Designing a minibinder for the YadA C-terminal domain-containing protein of Escherichia coli

Target, YadA C-terminal domain-containing protein: KSLGDSSALNNHFDSLKNEVEDNRKEANAGTASAIAIASQPQVKTGDLMMVSAGAGTFNGESAVSVGTSFNAGTHTVLKAGISADTQSDFGAGVGVGYSF
Starting minibinder: SPPPILSPEEFEQAVEAAKRILKIFKKIVSPEQAEMLADAFVENLGALGNLSPEEVEELRRELRRVVN

The two are predicted to dock like this:
Amino acid sequence: KSLGDSSALNNHFDSLKNEVEDNRKEANAGTASAIAIASQPQVKTGDLMMVSAGAGTFNGESAVSVGTSFNAGTHTVLKAGISADTQSDFGAGVGVGYSF
Amino acid sequence: SPPPILSPEEFEQAVEAAKRILKIFKKIVSPEQAEMLADAFVENLGALGNLSPEEVEELRRELRRVVN
Repeated sequence: KSLGDSSALNNHFDSLKNEVEDNRKEANAGTASAIAIASQPQVKTGDLMMVSAGAGTFNGESAVSVGTSFNAGTHTVLKAGISADTQSDFGAGVGVGYSF
Repeated sequence: SPPPILSPEEFEQAVEAAKRILKIFKKIVSPEQAEMLADAFVENLGALGNLSPEEVEELRRELRRVVN
């Protein structure tokens, strides 16, 4: 095998290493996004709705979120939120809760 | 089949709340993102209302209409 074969392997190793690092950054940013959405408060009992915001950070990545929540009668709450993170990812989520 | 978690009145109120949320997000996200939120509500409400597949698709059409 020639020296060119060793160089090709090193180039493939470096490319894979960079891909793994990029995937780590995107995963960390996704975690920050989830934290940002999870940090939003929820509409209080007796109120109709709340507009909320959150922020999160995880392993060097950060995110912000905005959301809204509504009471549906006396026992049910609905919410939705969206997020943007430092890897330019968009996240979204919804939730429904029923209280006894 | 198991009884639904939400009474018919509670389910109707939950659907109306989902529509209110969707009307708000319709103004600030893309049409595709708004449809994703609508679909997510359909899945959650379908489970809580113990909806048949046909009822789920009717709810999906109803909520997607709000954001289209």

The structures and the binding effects described here were all computed; none of them was measured.

The first design made one swap, Ile21→Val, in helix 1 of the starting binder, which served as the first baseline. The Val21 variant was predicted to bind the target less avidly than the baseline. Neither version gave a model of the complex that could be trusted, so no contacts can be compared at this position. Valine is one carbon smaller than isoleucine and just as greasy, so lost bulk is a possible cause, but only a guess. The baseline stayed as it was.

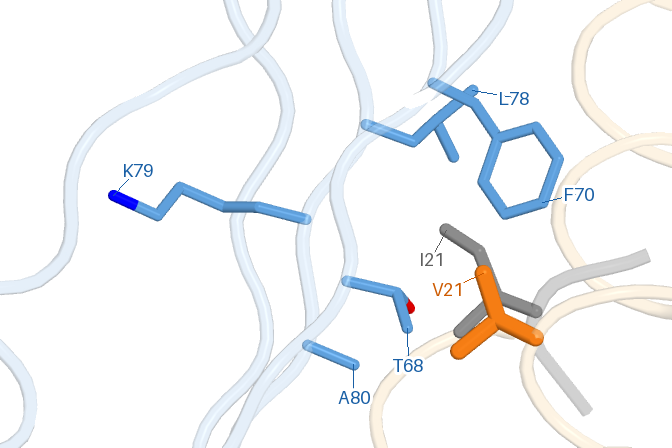
Ile21→Val in close-up, with the old side chain in gray, the new one in orange and the target's residues, including Phe70 and Leu78, in blue. The close-ups each come from a single predicted structure, whose polar contacts are dashed; the text goes by what most predictions agree on, which may be fewer bonds.

The second design combined Arg20→Met/Ile24→Leu, both in helix 1. Under this pair, the predicted affinity of the binder moved downward. The first swap replaced a positive charge with a neutral, greasy side chain, while the second only rearranged the same atoms into a different branching. Again there was no reliable placement before or after, so the contacts cannot explain the result, and the two swaps cannot be told apart. The starting sequence remained the baseline.

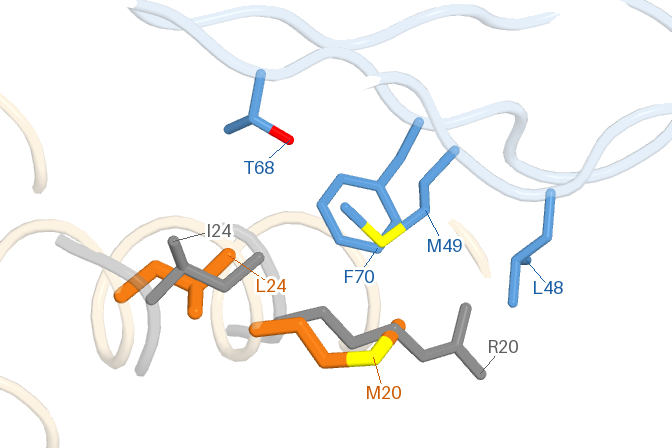
Arg20→Met/Ile24→Leu in close-up, near the target's Leu48, Met49, Thr68 and Phe70.

The third design carried Ala17→Ile/Phe25→Tyr, again in helix 1. Applied to this binder, the pair was predicted to yield a far tighter binder of the target. It also came with the first confident model of the complex. In that model, Ile17 rested against the target's Phe70, Ala72 and Leu78. The side chain of Tyr25 hydrogen-bonded to the backbone of the target's Thr68 and Ala80 and to the side chain of Thr68, and it also lay against Ala80, Gly81 and Ile82. A likely reading is that isoleucine offered more greasy surface than alanine, while tyrosine kept the aromatic ring of phenylalanine and added a hydroxyl able to hydrogen-bond. Since the swaps arrived together, the gain belongs to the pair. This design became the new baseline.

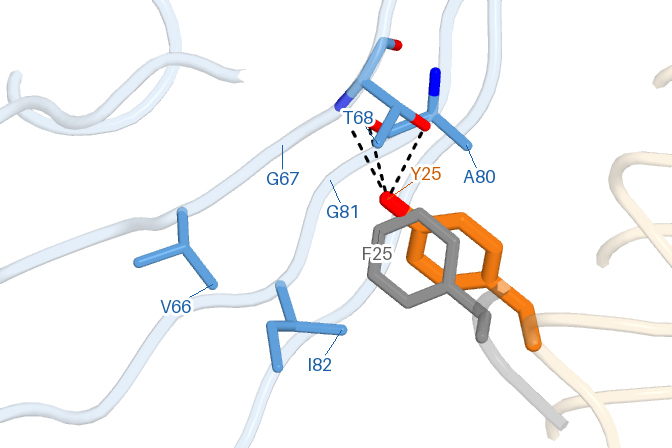
Phe25→Tyr in close-up, beside the target's Thr68, Ala80, Gly81 and Ile82.

The fourth design made a single swap, Leu6→Ile, in the loop ahead of helix 1. It left the binder's predicted hold on the target about as it was in the baseline. Both side chains sat against the target's Tyr98, which fits the close match in size and greasiness between leucine and isoleucine. Small changes appeared elsewhere. The backbone of Ile5 gained a hydrogen bond to Tyr98, and Glu10 gained contact with Gly73 and a side-chain hydrogen bond to the backbone of Thr74, while Leu48 lost its contact with Val96. With no clear predicted gain, the swap was not carried forward.

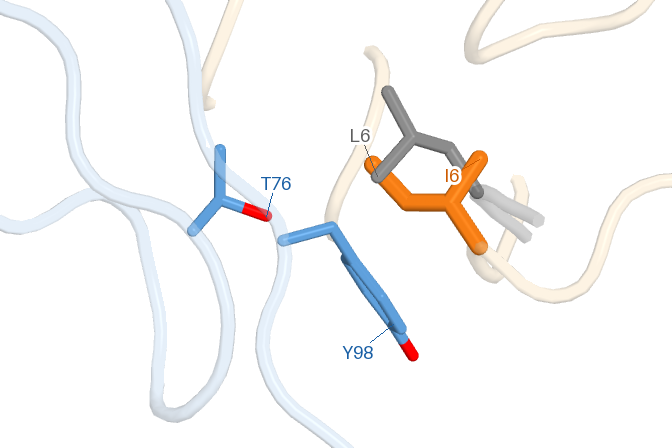
Leu6→Ile in close-up, with the target's Thr76 and Tyr98.

The fifth design made the swap Asn44→Arg in helix 2. With Arg44 present, the binder's hold on the target was expected to tighten. Asparagine had lain against the target's Val96, and arginine did the same, so the list of contacts did not change and does not account for the improvement. One possibility is that the longer carbon chain of arginine covered more of the valine. The swap was kept, and the baseline now held Ile17, Tyr25 and Arg44.

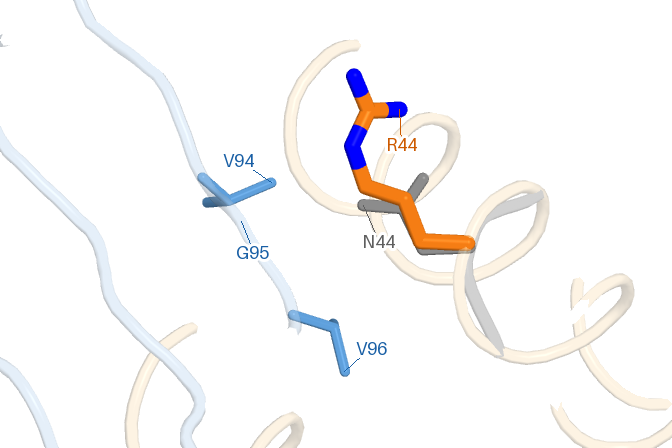
Asn44→Arg in close-up, with the target's Val94, Gly95 and Val96.

The sixth design paired Ile21→Trp in helix 1 with Leu45→Glu in helix 2. The variant was predicted to bind the target far less avidly than the baseline. In the baseline, Ile21 sat against the target's Phe70 and Leu78, and Leu45 against Val96. With both swaps in place, no dependable model of the complex remained. Tryptophan is much larger than isoleucine, and glutamate puts a charge where a greasy side chain had met a valine. Either could plausibly have done the damage, and this design does not separate them. The baseline was unchanged.

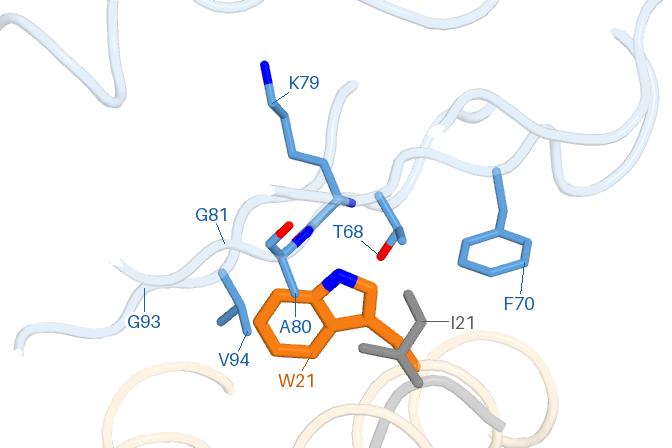
Ile21→Trp in close-up, laid onto the earlier pose, near the target's Phe70, Lys79 and Ala80.

The seventh design joined two neighbors in helix 1, Gln13→Leu/Ala14→Glu. Under this pair, the predicted affinity moved sharply downward. Before the change, Gln13 made only slight contact with the target's Ala72 and Gly73, and Ala14 only slight contact with Ala72, Thr76 and Leu78. Afterward the binder could no longer be placed with confidence. A small alanine had given way to a longer, charged glutamate, which probably suited this mostly greasy patch poorly, though the leucine may have contributed. Neither swap was kept.

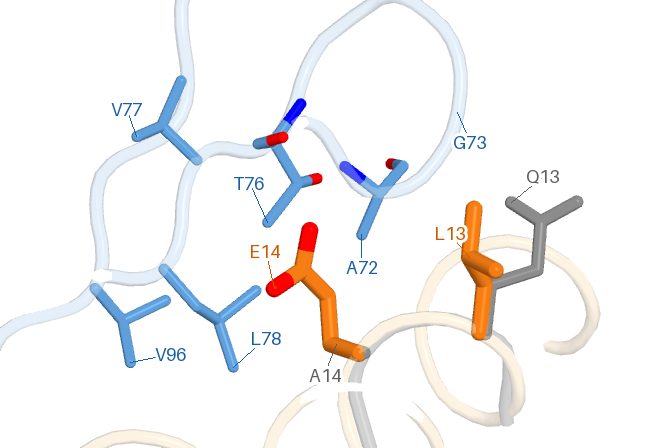
Gln13→Leu/Ala14→Glu in close-up, laid onto the earlier pose, near the target's Ala72, Gly73, Thr76 and Leu78.

The eighth design made one swap in helix 2, Leu37→His. Applied to this binder, it was predicted to yield a far looser binder of the target. Leu37 had lain against the target's Ala92, Gly93 and Val94, and with histidine the confident pose was gone. Because this was a lone swap, the loss can be assigned to it. The likely reason is that a polar ring is a poor replacement for a greasy side chain on this strand. The baseline stood.

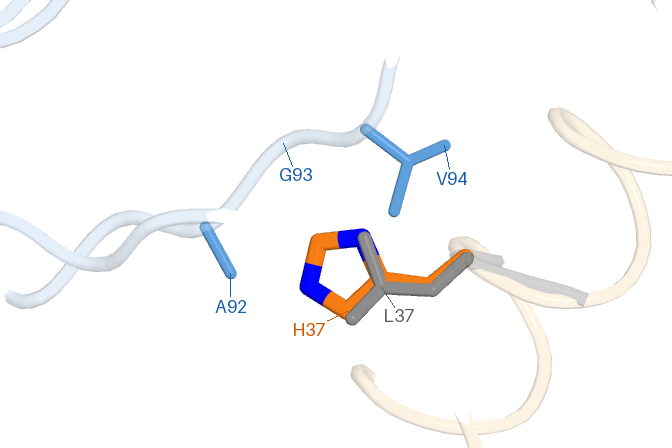
Leu37→His in close-up, laid onto the earlier pose, beside the target's Ala92, Gly93 and Val94.

The ninth design changed the loop between the helices with Val29→Tyr. This left the binder's predicted hold on the target much looser than the baseline's. Here the complex could still be modeled. Val29 had rested on the target's Phe90, whereas Tyr29 lay on Ile82 and Ala92 instead. Nearby, Gln33 lost its side-chain hydrogen bond to the backbone of Phe90. The larger tyrosine probably could not occupy the valine's place, and the new contacts did not make up for the old ones. The swap was dropped.

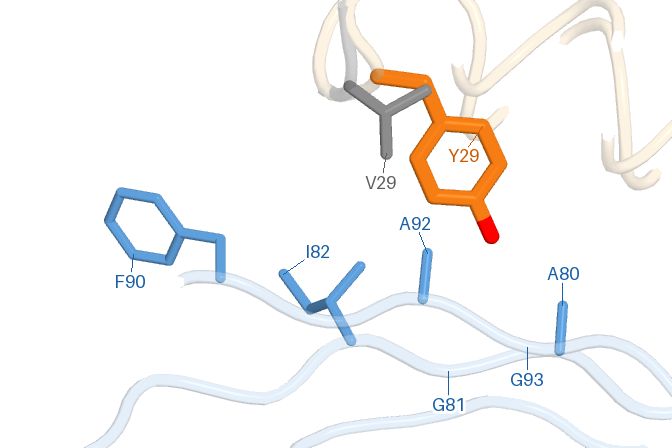
Val29→Tyr in close-up, with the target's Ile82, Phe90 and Ala92.

The tenth design returned to helix 1 with Tyr25→Thr. With Thr25 present, the binder's hold on the target was expected to loosen greatly. Tyr25 had supplied the hydrogen bonds to Thr68 and Ala80 as well as the contact with Ala80, Gly81 and Ile82, and no reliable pose survived its removal. Threonine also has a hydroxyl, but it is much smaller and has no ring, so a hydroxyl alone was apparently not enough. Tyr25 stayed in the baseline.

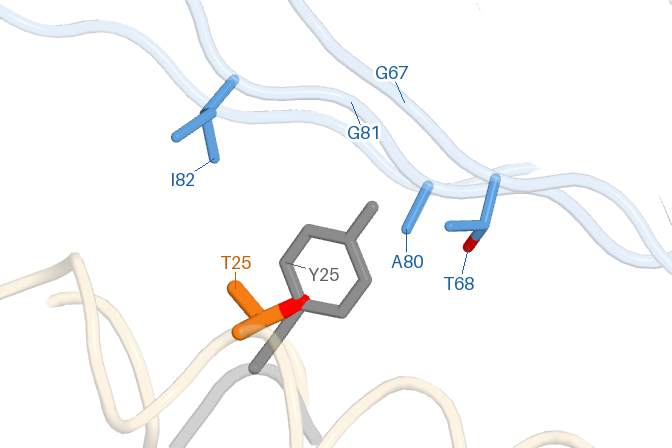
Tyr25→Thr in close-up, near the target's Thr68, Ala80, Gly81 and Ile82.

The eleventh design brought back Leu6→Ile, now joined by Gln33→Thr in helix 2. The variant was predicted to bind the target more avidly than the baseline. Ile6 kept the contact with the target's Tyr98. Thr33 gave up the hydrogen bond to the backbone of Phe90 and made only slight contact with Ala92, and Val29 also came away from Phe90. At the other end, Ile5 gained contact with Phe100 and Glu10 with Ala72 and Gly73, while Leu48 lost Val96. The contacts gained near the loop may have outweighed those lost. Leu6→Ile had made little difference alone in an earlier baseline, but Gln33→Thr was never tried alone, so the credit stays with the pair. Both swaps were carried forward.

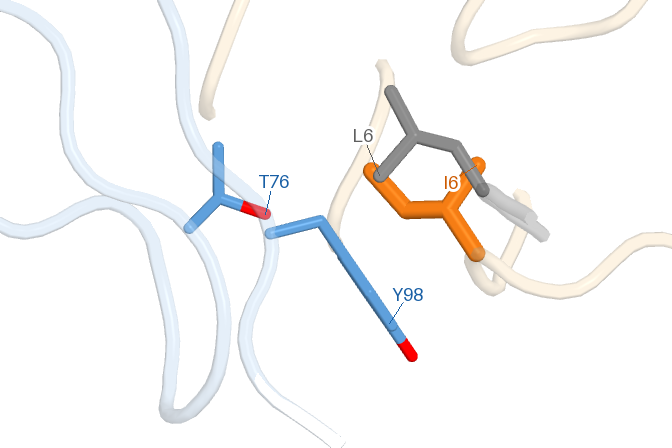
Leu6→Ile in close-up, with the target's Thr76 and Tyr98, in the design that also carried Gln33→Thr.

The twelfth design combined Ile21→Leu in helix 1 with Leu48→Tyr in helix 2. Under this pair, the predicted affinity moved far downward. Ile21 had sat against the target's Phe70 and Leu78, and Leu48 against Tyr98, but the new version had no trustworthy pose. Leucine differs from isoleucine only in shape, while tyrosine is bulkier and more polar than leucine, so the second swap looks like the more drastic one. That remains an inference, as the two were not separated. The baseline was kept.

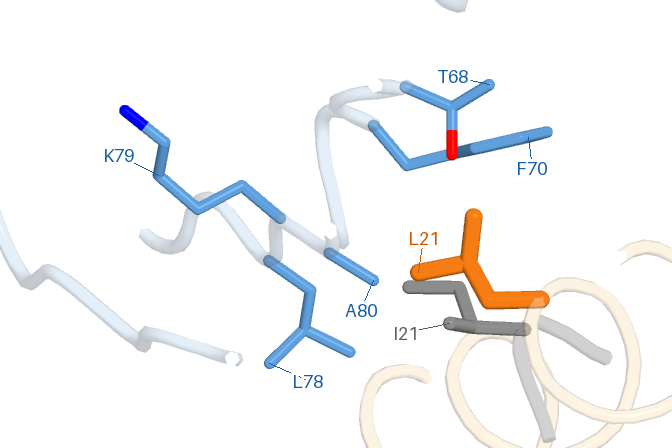
Ile21→Leu in close-up, near the target's Phe70 and Leu78.

The thirteenth design changed the same neighbors as the seventh, this time with Gln13→Trp/Ala14→Thr. The pair was predicted to yield a far looser binder of the target. In the current baseline, the side chain of Gln13 hydrogen-bonded to the backbone of the target's Gly73, and Ala14 lightly touched Ala72, Thr76 and Leu78. Neither contact could be confirmed after the change, because confidence in the pose was lost. Both new side chains are larger than the old ones, so crowding is a reasonable suspicion. Neither was kept.

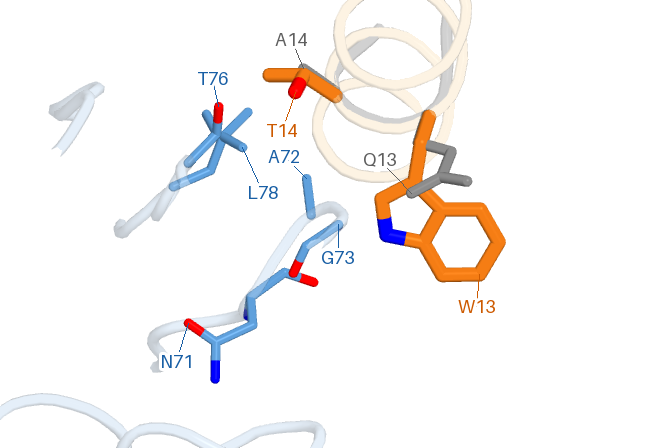
Gln13→Trp/Ala14→Thr in close-up, laid onto the earlier pose, near the target's Ala72, Gly73, Thr76 and Leu78.

The fourteenth design made the swap Ile24→Met in helix 1. It left the binder's predicted hold on the target essentially as it was. Ile24 had only grazed the target's Phe70, and Met24 grazed Phe70 and Thr68. One greasy side chain had replaced another at the margin of the contact, which fits the small effect. The baseline did not change.

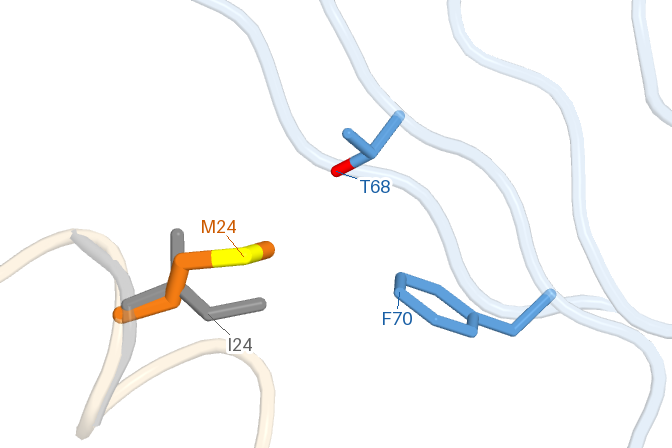
Ile24→Met in close-up, with the target's Thr68 and Phe70.

The fifteenth design paired Glu10→Arg in helix 1 with Phe41→Trp in helix 2. With both present, the binder's hold on the target was expected to loosen greatly. Glu10 had been busy: its side chain hydrogen-bonded to the backbone of the target's His75 and Thr76 and to the side chain of Thr76, and it lay against Ala72, Gly73, His75 and Thr76. Phe41 had covered Leu78, Val94 and Val96. No confident pose remained. The first swap reversed a charge and the second enlarged an aromatic side chain, and either might be to blame. The pair was set aside.

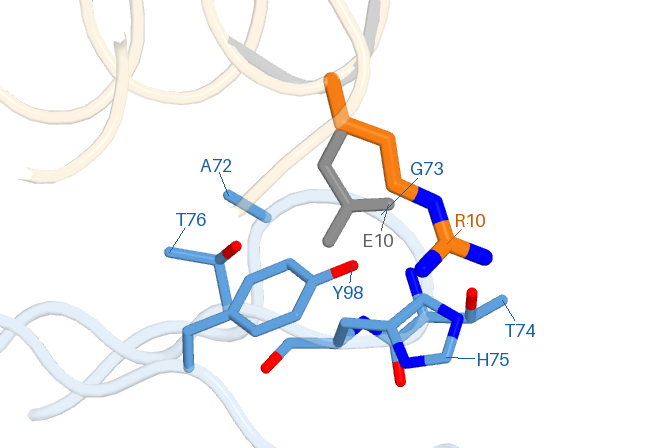
Glu10→Arg in close-up, laid onto the earlier pose, near the target's Ala72, Gly73, His75 and Thr76.

The sixteenth design joined Ile5→Leu in the first loop with Tyr25→Leu in helix 1. The variant was predicted to bind the target less avidly than the baseline. Leu5 kept every contact of Ile5: the backbone hydrogen bond to the target's Tyr98 and the packing against Tyr98 and Phe100. Leu25, by contrast, lost all the hydrogen bonds of Tyr25 and only skimmed Ala80, Ile82 and Val94. Glu10 gained a hydrogen bond to the backbone of Thr74. The loss probably came mainly from position 25, since leucine's side chain cannot hydrogen-bond, but the paired swap leaves some doubt. Ile5 and Tyr25 were retained.

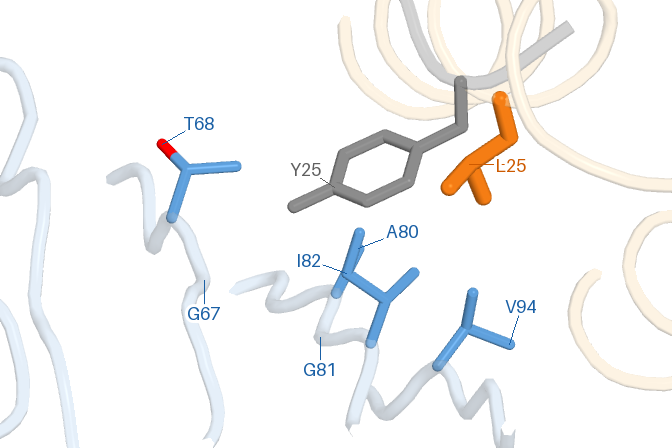
Tyr25→Leu in close-up, near the target's Thr68, Ala80, Ile82 and Val94.

The seventeenth design combined Ala14→Leu in helix 1 with Leu37→Asn in helix 2. Under this pair, the predicted affinity fell steeply. Ala14 had lightly touched the target's Ala72, Thr76 and Leu78, and Leu37 had lain against Ala92, Gly93 and Val94. The confident pose disappeared once more. Asparagine, like the histidine tried earlier, is polar, so position 37 is a likely source of the harm, though the larger Leu14 may have added to it. The baseline was left unchanged.

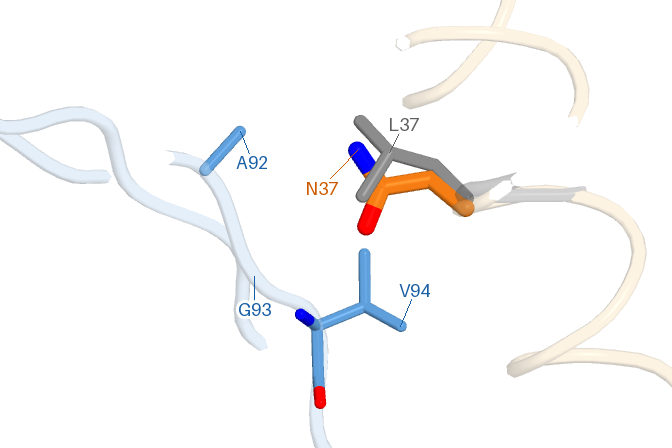
Leu37→Asn in close-up, laid onto the earlier pose, beside the target's Ala92, Gly93 and Val94.

The best design overall was therefore the eleventh, which carried Leu6→Ile, Ala17→Ile, Phe25→Tyr, Gln33→Thr and Asn44→Arg. It was predicted to bind far more tightly than the starting binder, and its modeled interface was confident.

Best design: SPPPIISPEEFEQAVEIAKRILKIYKKIVSPETAEMLADAFVERLGALGNLSPEEVEELRRELRRVVN

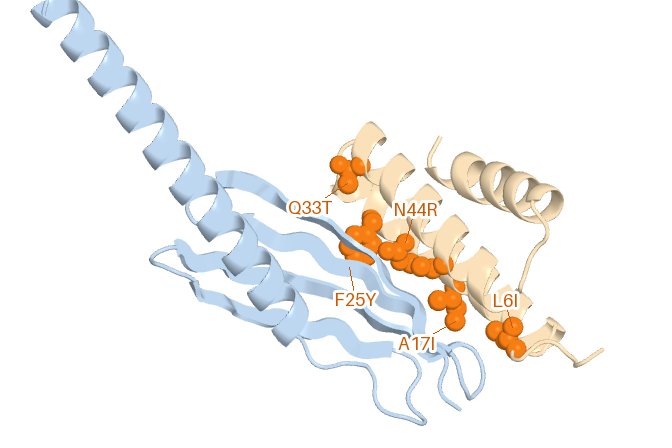
The whole final complex, with the target in pale blue, the binder in pale orange and the side chains that differ from the start shown as orange spheres.

Taken together, the predictions favor a binder that lays greasy side chains along the target's strands and places a few hydrogen bonds with care. Position 25 is the clearest case. Tyrosine, with both ring and hydroxyl, was favored there; threonine alone was far worse, and leucine was worse in a pair. Position 37 favors leucine against Ala92, Gly93 and Val94, and polar replacements are best avoided.

Isoleucine at 17 and 21 suits the patch around Phe70 and Leu78. No replacement at 21 helped, although two of the three were tested in pairs. Phe41, Leu45 and Leu48 cover Leu78, Val94, Val96 and Tyr98, and the pairs that altered them all lost heavily, which argues for keeping them without proving each one's share. Arginine at 44 is favored beside Val96. In the first loop, isoleucine at 5 and 6 serves Tyr98 and Phe100, and leucine seems a near equivalent.

Near Gly73 to Thr76, the predictions favor keeping Glu10 and Gln13 for their hydrogen bonds and a small alanine at 14, again on evidence from pairs. Position 29 favors valine over tyrosine, while position 24 accepts isoleucine or methionine. The main things to avoid are charged or polar groups against the greasy strands, and extra bulk where the fit already looks close.